Client: The target is the RNA polymerase-binding transcription factor CarD from Borreliaceae: MAFVLDQAVVYPMQGVGKIKNIQNKEFNGEFIDYYEIYFPFNEMTFMVPVSRADDLGIRALVSKEKVEEVFNIIKDFEEQIDQKKIKDGSHDFYKQSDILSTAKLYKFLYTKSMQKELPFYEKRILNDFELILQHEISLALQISCKNSISPEF

The starting nanobody is: QVQLVESGGGLVQAGDSLRVSCAGSGFKGVVLNMGWFRQAPGKEREFVASINLFGRIRYADSVRGRFTISRDNAESMMYLQMNSLKPEDTAVYYCAAIEFNVDDSSEFSNPVYWGQGTQVTVSS

A model of the two together, with the target as the first chain:
């Protein structure tokens, strides 16, 4: 997937960020293209090889249709998620690139938290996913500009 | 410019109920979290309750089971229903909001806004 300058992206463990530069840099005698990605809410800059972006789960913002699906999941999702899988795979959940899967786990933990105190690792996942979901959804709603030149224009 | 305006405070007796409201205006981005804080005389401001964009609610332990927060995103309104009030609930109650904003230069920010507060007094 090719990103462009100033494009908003999501990096699972970092949240929402922006492509600030695309650089060609020498590494071990070869020139490699890199994204420079700035994440304003933790004030971190990452230099990511263009070839590694997909493997790292870096992705574009979701469409408005996906935003509505997220809200519907938070309203309606009630299926159980195996607690042993949550505990055993807690770090792996951050590598999911699917916003809907993130929303389902968020809703499961959110519902559970209303009934009893969560263990620390679940509180951490819940809070991290809340931040990511709120930021990505908000950004998608604000920069989900209709193309200024529609097909019918 | 963003404004948060609290209303509904007053003087009540212990055991009574009271509902305070917060009206927000002037937001340019999406309001993520809204919440209530309170400050008693001679004390630091303390967290009371919050509600996020998805409706997830948090309460301070001191109010859990007695207070109910709610939010109307369409009207930029937030409410705090306070039941079984105690003298220790006496405080100025402040509305707060966190916005996710994208400015004209496409830069992201999370500004935090505060209201001026409304007095709640609970007599014995």
């Amino acid at each position: 997937m090719a990103f462009v300058l100033d494009q908003a992206v999501v990096y699972p463990m970092q949240g929402v960020g922006k492509i600030k530069n695309i650089q060609n840099k020498e590494f071990n005698g070869e020139f490699i293209d890199y994204y420079e990605i700035y994440f304003p809410f933790n004030e971190m800059t990452f230099m990511v090889p263009v070839s590694r972006a997909d493997d790292l789960g870096i992705r574009a913002l979701v469409s408005k249709e996906k935003v509505e699906e997220v809200f519907n999941i938070i309203k309606d999702f009630e299926e159980q998620i195996d607690q042993k899988k949550i505990k055993d795979g807690s770090h792996d959940f951050y590598k999911q690139s699917d916003i809907l899967s993130t929303a389902k786990l968020y809703k499961f933990l959110y519902t559970k938290s209303m009934q009893k105190e969560l263990p620390f690792y679940e509180k951490r996942i819940l809070n991290d996913f809340e931040l990511i979901l709120q930021h990505e959804i908000s950004l998608a709603l604000q920069i989900s500009c209709k193309n200024s030149i529609s097909p019918e224009f | 410019q963003v404004q948060l305006v609290e209303s509904g405070g007053g003087l009540v007796q212990a055991g009574d109920s009271l509902r305070v409201s917060c009206a927000g205006s002037g937001f340019k981005g999406v309001v993520l979290n809204m919440g209530w804080f309170r400050q008693a005389p001679g004390k630091e401001r303390e967290f009371v309750a919050s509600i996020n964009l998805f409706g997830r609610i948090r309460y301070a332990d001191s109010v859990r089971g007695r207070f109910t927060i709610s939010r109307d995103n369409a009207e930029s309104m937030m409410y705090l229903q306070m039941n079984s009030l105690k003298p220790e609930d006496t405080a100025v109650y402040y509305c707060a909001a966190i916005e996710f904003n994208v400015d004209d230069s496409s830069e992201f920010s999370n500004p935090v806004y505060w209201g001026q507060g409304t007095q709640v007094t609970v007599s014995s």

Consultant: All structures and binding outcomes here are computed predictions, not measurements.

Client: Is the variant with valine 102 to isoleucine and phenylalanine 108 to tyrosine an improvement over the starting binder?

Consultant: Yes, a predicted improvement, and both mutations carry forward. In the binder's CDR3, Ile102 loses valine's backbone hydrogen bond to target Gln142 but stays against it and reaches Leu139. Tyr108 keeps the ring's place among target Val16, Pro40, Phe41 and Leu139, exchanging Gly17 for Lys18. This variant alone cannot divide the credit.

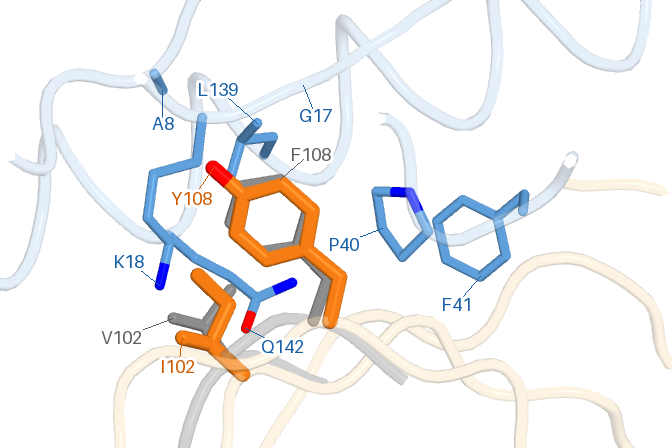
Valine 102 to isoleucine and phenylalanine 108 to tyrosine, old side chains gray and new orange, with target Lys18, Phe41, Leu139 and Gln142 in blue. These views use one predicted model apiece and draw its polar contacts as dashes; the discussion ignores those that don't recur across predictions.

Client: Assess whether isoleucine 102 to glutamine with glutamate 107 to valine damages binding.

Consultant: It does; predicted binding suffers greatly. Binder residue 102 leaves target Leu139 and Gln142 for Ser144, while residue 107 loses its salt bridge to target Lys20. Either the lost hydrophobic contact or the lost charge pair could be responsible.

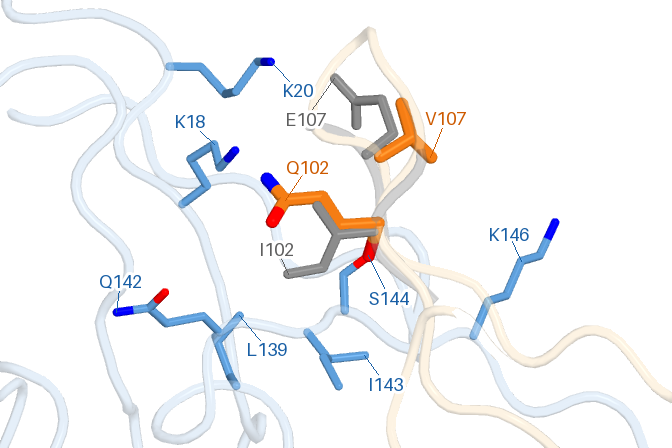
Isoleucine 102 to glutamine and glutamate 107 to valine, with target Lys20, Leu139, Gln142 and Ser144.

Client: Rate isoleucine 57 to threonine as positive, negative or null for affinity.

Consultant: Negative, the predictions suggest. This CDR2 isoleucine has no consistent target contact, and threonine only grazes target Tyr110, so the contacts don't explain the decline.

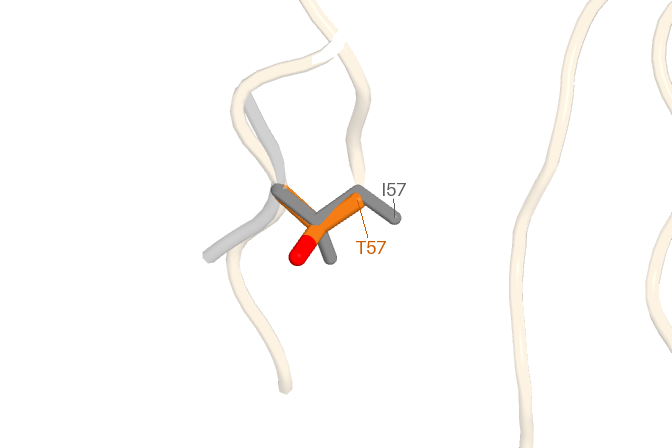
Isoleucine 57 to threonine, with no target residue near enough to draw.

Client: Is valine 30 to isoleucine harmful or helpful to the complex?

Consultant: Very harmful, as modelled. In CDR1, valine rests against target Ser138 and Gln142, whereas isoleucine meets Leu141 and Ile143. The binder shifts, and its Phe100 and Tyr108 lose target Val16 and Lys18, respectively. The extra bulk may be hard to accommodate in this particular design.

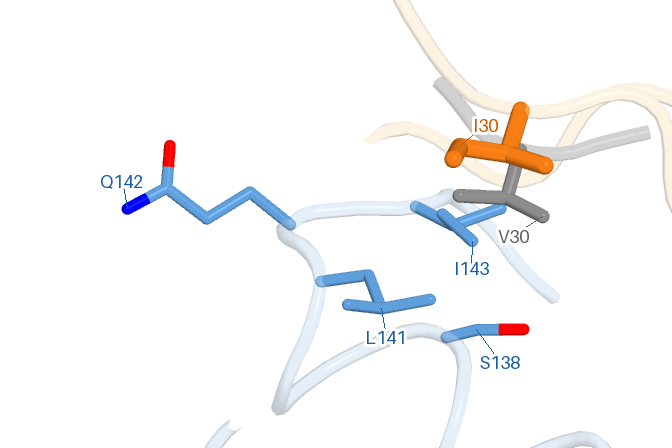
Valine 30 to isoleucine, with target Ser138, Leu141, Gln142 and Ile143.

Client: Tell me plainly whether asparagine 110 to isoleucine helps or harms binding.

Consultant: It harms predicted binding. This CDR3 asparagine touches target Phe41 and hydrogen-bonds to His135. Isoleucine touches both but cannot make that bond, and binder Gly55 also loses its backbone bond to target Tyr110. A polar side chain may better suit the histidine's surroundings.

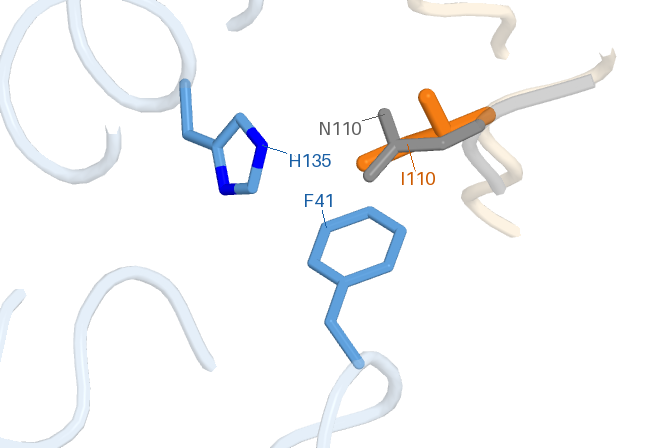
Asparagine 110 to isoleucine, with target Phe41 and His135.

Client: Would you expect leucine 32 to isoleucine to destabilise the complex?

Consultant: Yes, I expect it to be destabilised. Either CDR1 side chain lies against target Gln134, but binder Asn33 and Leu53 lose their hydrogen bonds to that glutamine, and binder Tyr108 parts from target Lys18. Branching nearer the backbone may unsettle the neighbours in this design.

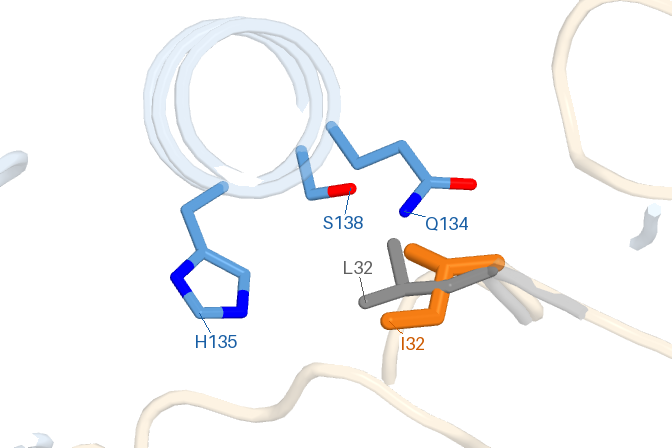
Leucine 32 to isoleucine, with target Gln134, His135 and Ser138.

Client: Is tyrosine 108 to phenylalanine an improvement over the best design so far?

Consultant: No, it's predicted to be a large step backward. The ring keeps its hydrophobic partners but trades target Lys18 for Gly17, and binder Asn110 loses its hydrogen bond to target His135. This reversal isolates tyrosine's value alongside binder Ile102. Its hydroxyl may help position the loop, though it shows no hydrogen bond to the target.

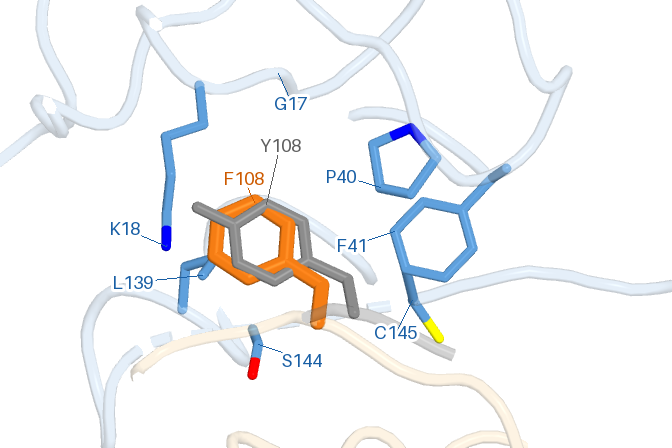
Tyrosine 108 to phenylalanine, with target Gly17, Lys18, Pro40, Phe41 and Leu139.

Client: Assess whether glycine 29 to leucine damages binding.

Consultant: It does; modelled binding suffers badly. This CDR1 glycine brushes target Gln142, while leucine finds no lasting partner. The binder moves, gaining CDR3 contacts but losing others, including its Asn52 hydrogen bond to target Tyr106. Glycine may permit a loop shape that leucine disfavors.

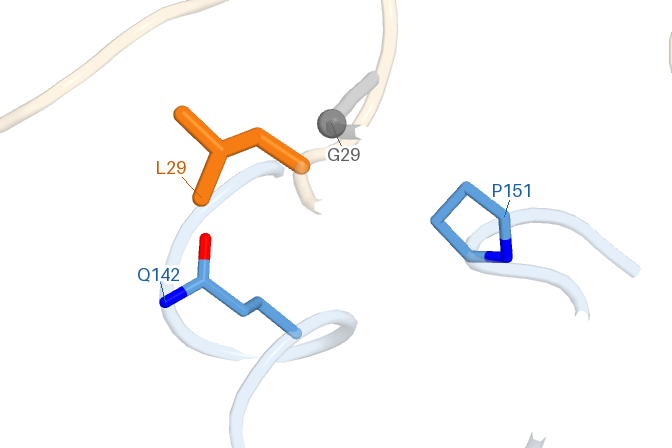
Glycine 29 to leucine, with target Gln142 and Pro151.

Client: Rate arginine 56 to leucine as positive, negative or null for affinity.

Consultant: Positive, by prediction, so this becomes the best design so far. The CDR2 arginine contacts target Tyr110 and Leu126 and forms a salt bridge with Glu130. Leucine instead nestles among target Ile74, Tyr106 and Tyr110, while binder Arg58 takes over the salt bridge. The backbone bond to target Tyr110 passes from binder Gly55 to Ile57. The loop seems to gain hydrophobic packing without sacrificing charge pairing.

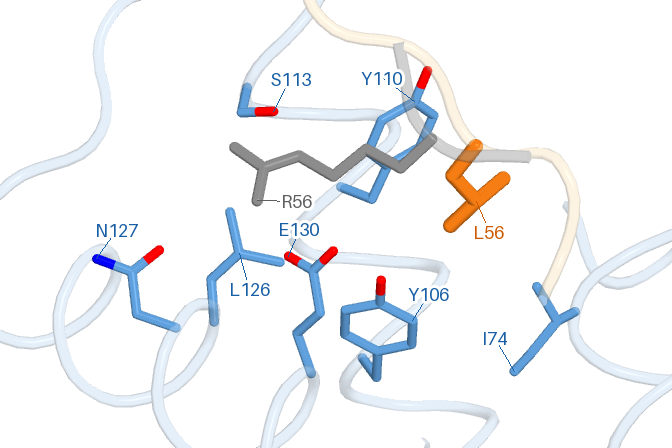
Arginine 56 to leucine, with target Ile74, Tyr106, Tyr110, Leu126 and Glu130.

Client: Is valine 30 to isoleucine with leucine 32 to isoleucine harmful or helpful now?

Consultant: Neither; the prediction is roughly neutral, and they aren't kept. Binder Ile30 retains target Ser138 and Gln142 and adds Leu141. Binder Ile32 stays against target Gln134, although neighbouring Asn33 loses its bond there. Each mutation alone is harmful before binder Leu56 arrives, so their effects appear to depend on context.

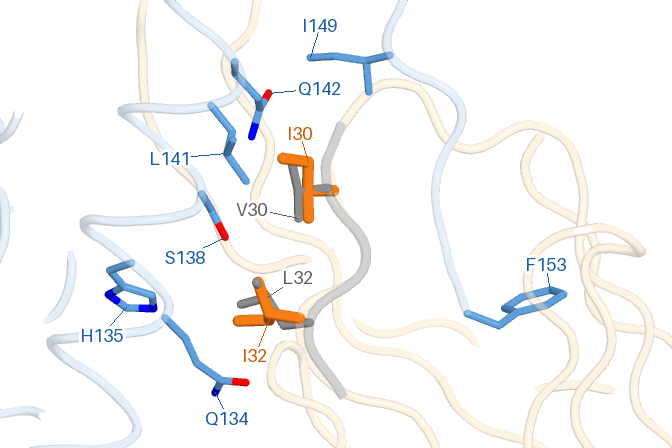
Valine 30 to isoleucine and leucine 32 to isoleucine, with target Gln134, Ser138, Leu141 and Gln142.

Client: Tell me plainly whether asparagine 52 to aspartate helps or harms.

Consultant: It harms computed binding. This CDR2 asparagine hydrogen-bonds to target Tyr106 and Glu130 and touches Gln134. Aspartate keeps only the tyrosine bond and puts a negative charge beside Glu130, so repulsion is a likely cause.

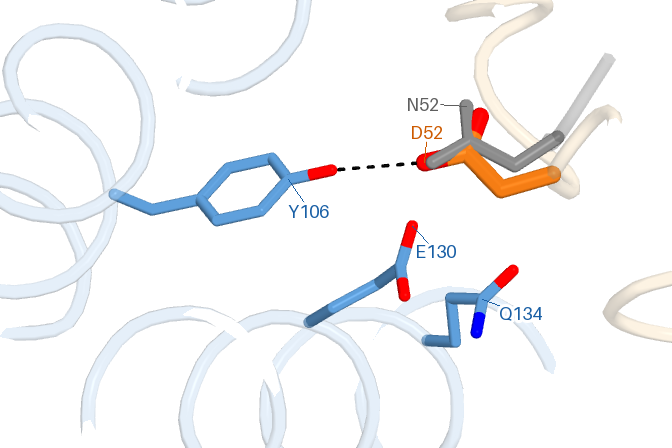
Asparagine 52 to aspartate, with target Tyr106, Glu130 and Gln134.

Client: Would you expect leucine 32 to lysine with asparagine 33 to glutamine to destabilise the complex?

Consultant: No, predicted stability stays about the same, and neither carries forward. Binder Lys32 still touches target Gln134 and adds a hydrogen bond to His135, while binder Gln33 loses asparagine's bond to Gln134. The gain and loss may cancel.

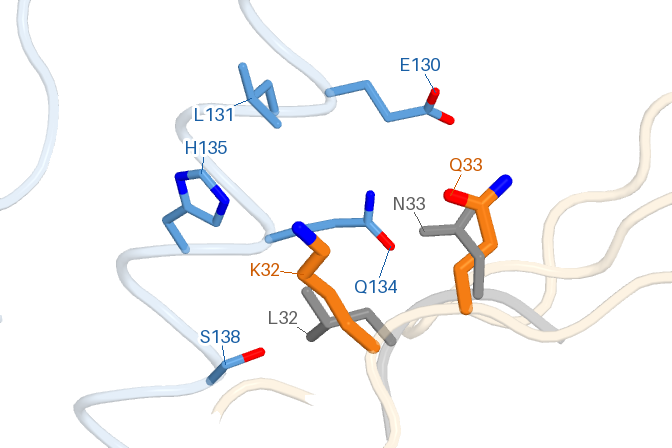
Leucine 32 to lysine and asparagine 33 to glutamine, with target Gln134 and His135.

Client: Is serine 109 to arginine with asparagine 110 to threonine an improvement over the best design so far?

Consultant: No, it's predicted to be on par, so the design stands. Binder Ser109 only skims target Phe41, and arginine finds no regular partner. Binder Thr110 keeps target Phe41 but loses His135, suggesting that the histidine hydrogen bond is dispensable here.

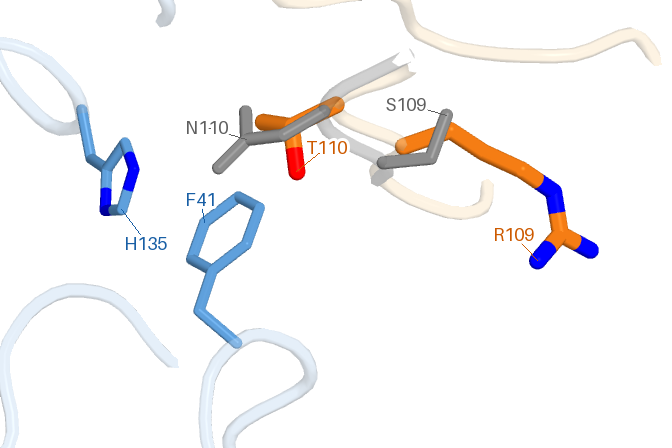
Serine 109 to arginine and asparagine 110 to threonine, with target Phe41 and His135.

Client: Assess whether isoleucine 57 to threonine with asparagine 110 to threonine damages binding.

Consultant: It doesn't; modelled binding holds steady, though neither mutation is kept. Binder Thr110 again retains target Phe41 without His135. Binder residue 57 bonds to target Tyr110 through its backbone, which threonine supplies as well as isoleucine does.

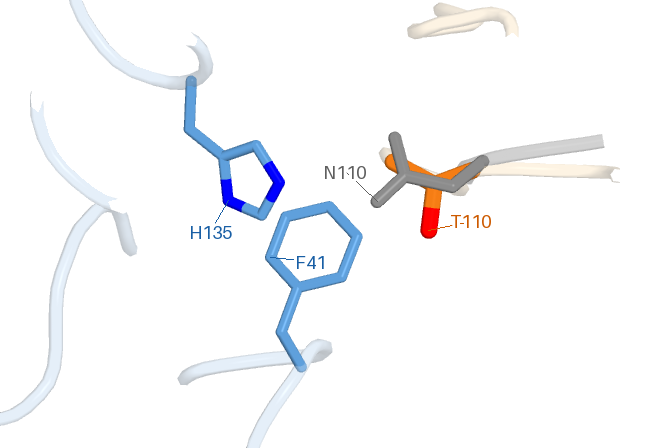
Asparagine 110 to threonine, with target Phe41 and His135.

Client: Rate leucine 32 to isoleucine alone, on the best design so far.

Consultant: Null for predicted affinity, so it isn't adopted. Contact with target Gln134 persists, and binder Asn33 again loses its bond there. This time binder Leu53 keeps its backbone bond to that glutamine, which may explain the milder result.

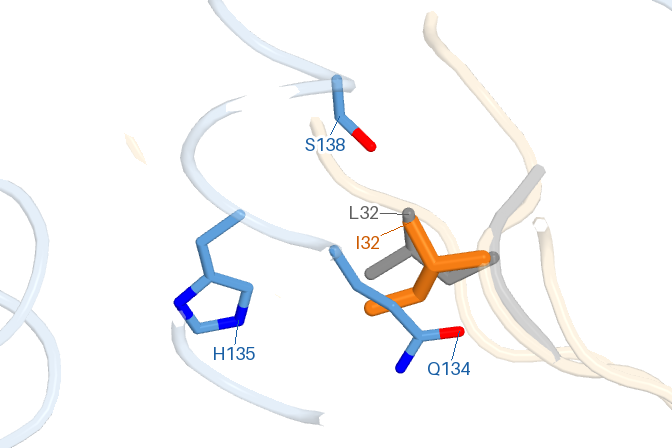
Leucine 32 to isoleucine, with target Gln134, His135 and Ser138.

Client: Which design is best overall?

Consultant: The one combining valine 102 to isoleucine, phenylalanine 108 to tyrosine and arginine 56 to leucine. It is predicted to bind far better than the start, with a confidently modelled interface.

Its sequence is: QVQLVESGGGLVQAGDSLRVSCAGSGFKGVVLNMGWFRQAPGKEREFVASINLFGLIRYADSVRGRFTISRDNAESMMYLQMNSLKPEDTAVYYCAAIEFNIDDSSEYSNPVYWGQGTQVTVSS

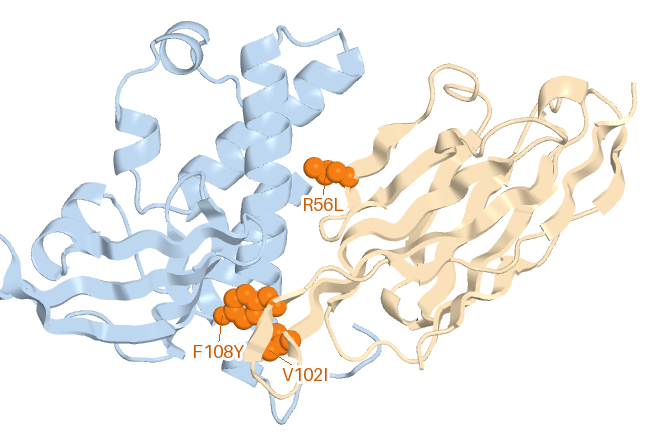
The whole final complex, target pale blue and binder pale orange, with side chains that differ from the start as orange spheres.

Client: What does this target want from a binder?

Consultant: The predictions favor two hydrophobic patches edged with polar partners. In CDR2, binder Leu53, Phe54 and Leu56 cover the helical surface around target Phe71, Ile74 and Tyr106. Neutral Asn52 and positive Arg58 on the binder complement target Glu130.

In CDR3, they favor aromatic Phe100 and Tyr108 with aliphatic Ile102 over target Val16, Phe41 and Leu139, while binder Glu107 pairs with target Lys20. CDR1 adds aliphatic contacts from positions 30 and 32, and binder position 110 accepts small polar asparagine or threonine.

They argue against an acid at binder position 52, leucine replacing Gly29, isoleucine at 110, removing the Tyr108 hydroxyl, or giving up Ile102 and Glu107 together. Mutations at 30, 32 and 57 range from harmful to neutral depending on the surrounding sequence, so even modest swaps need judging afresh in each design.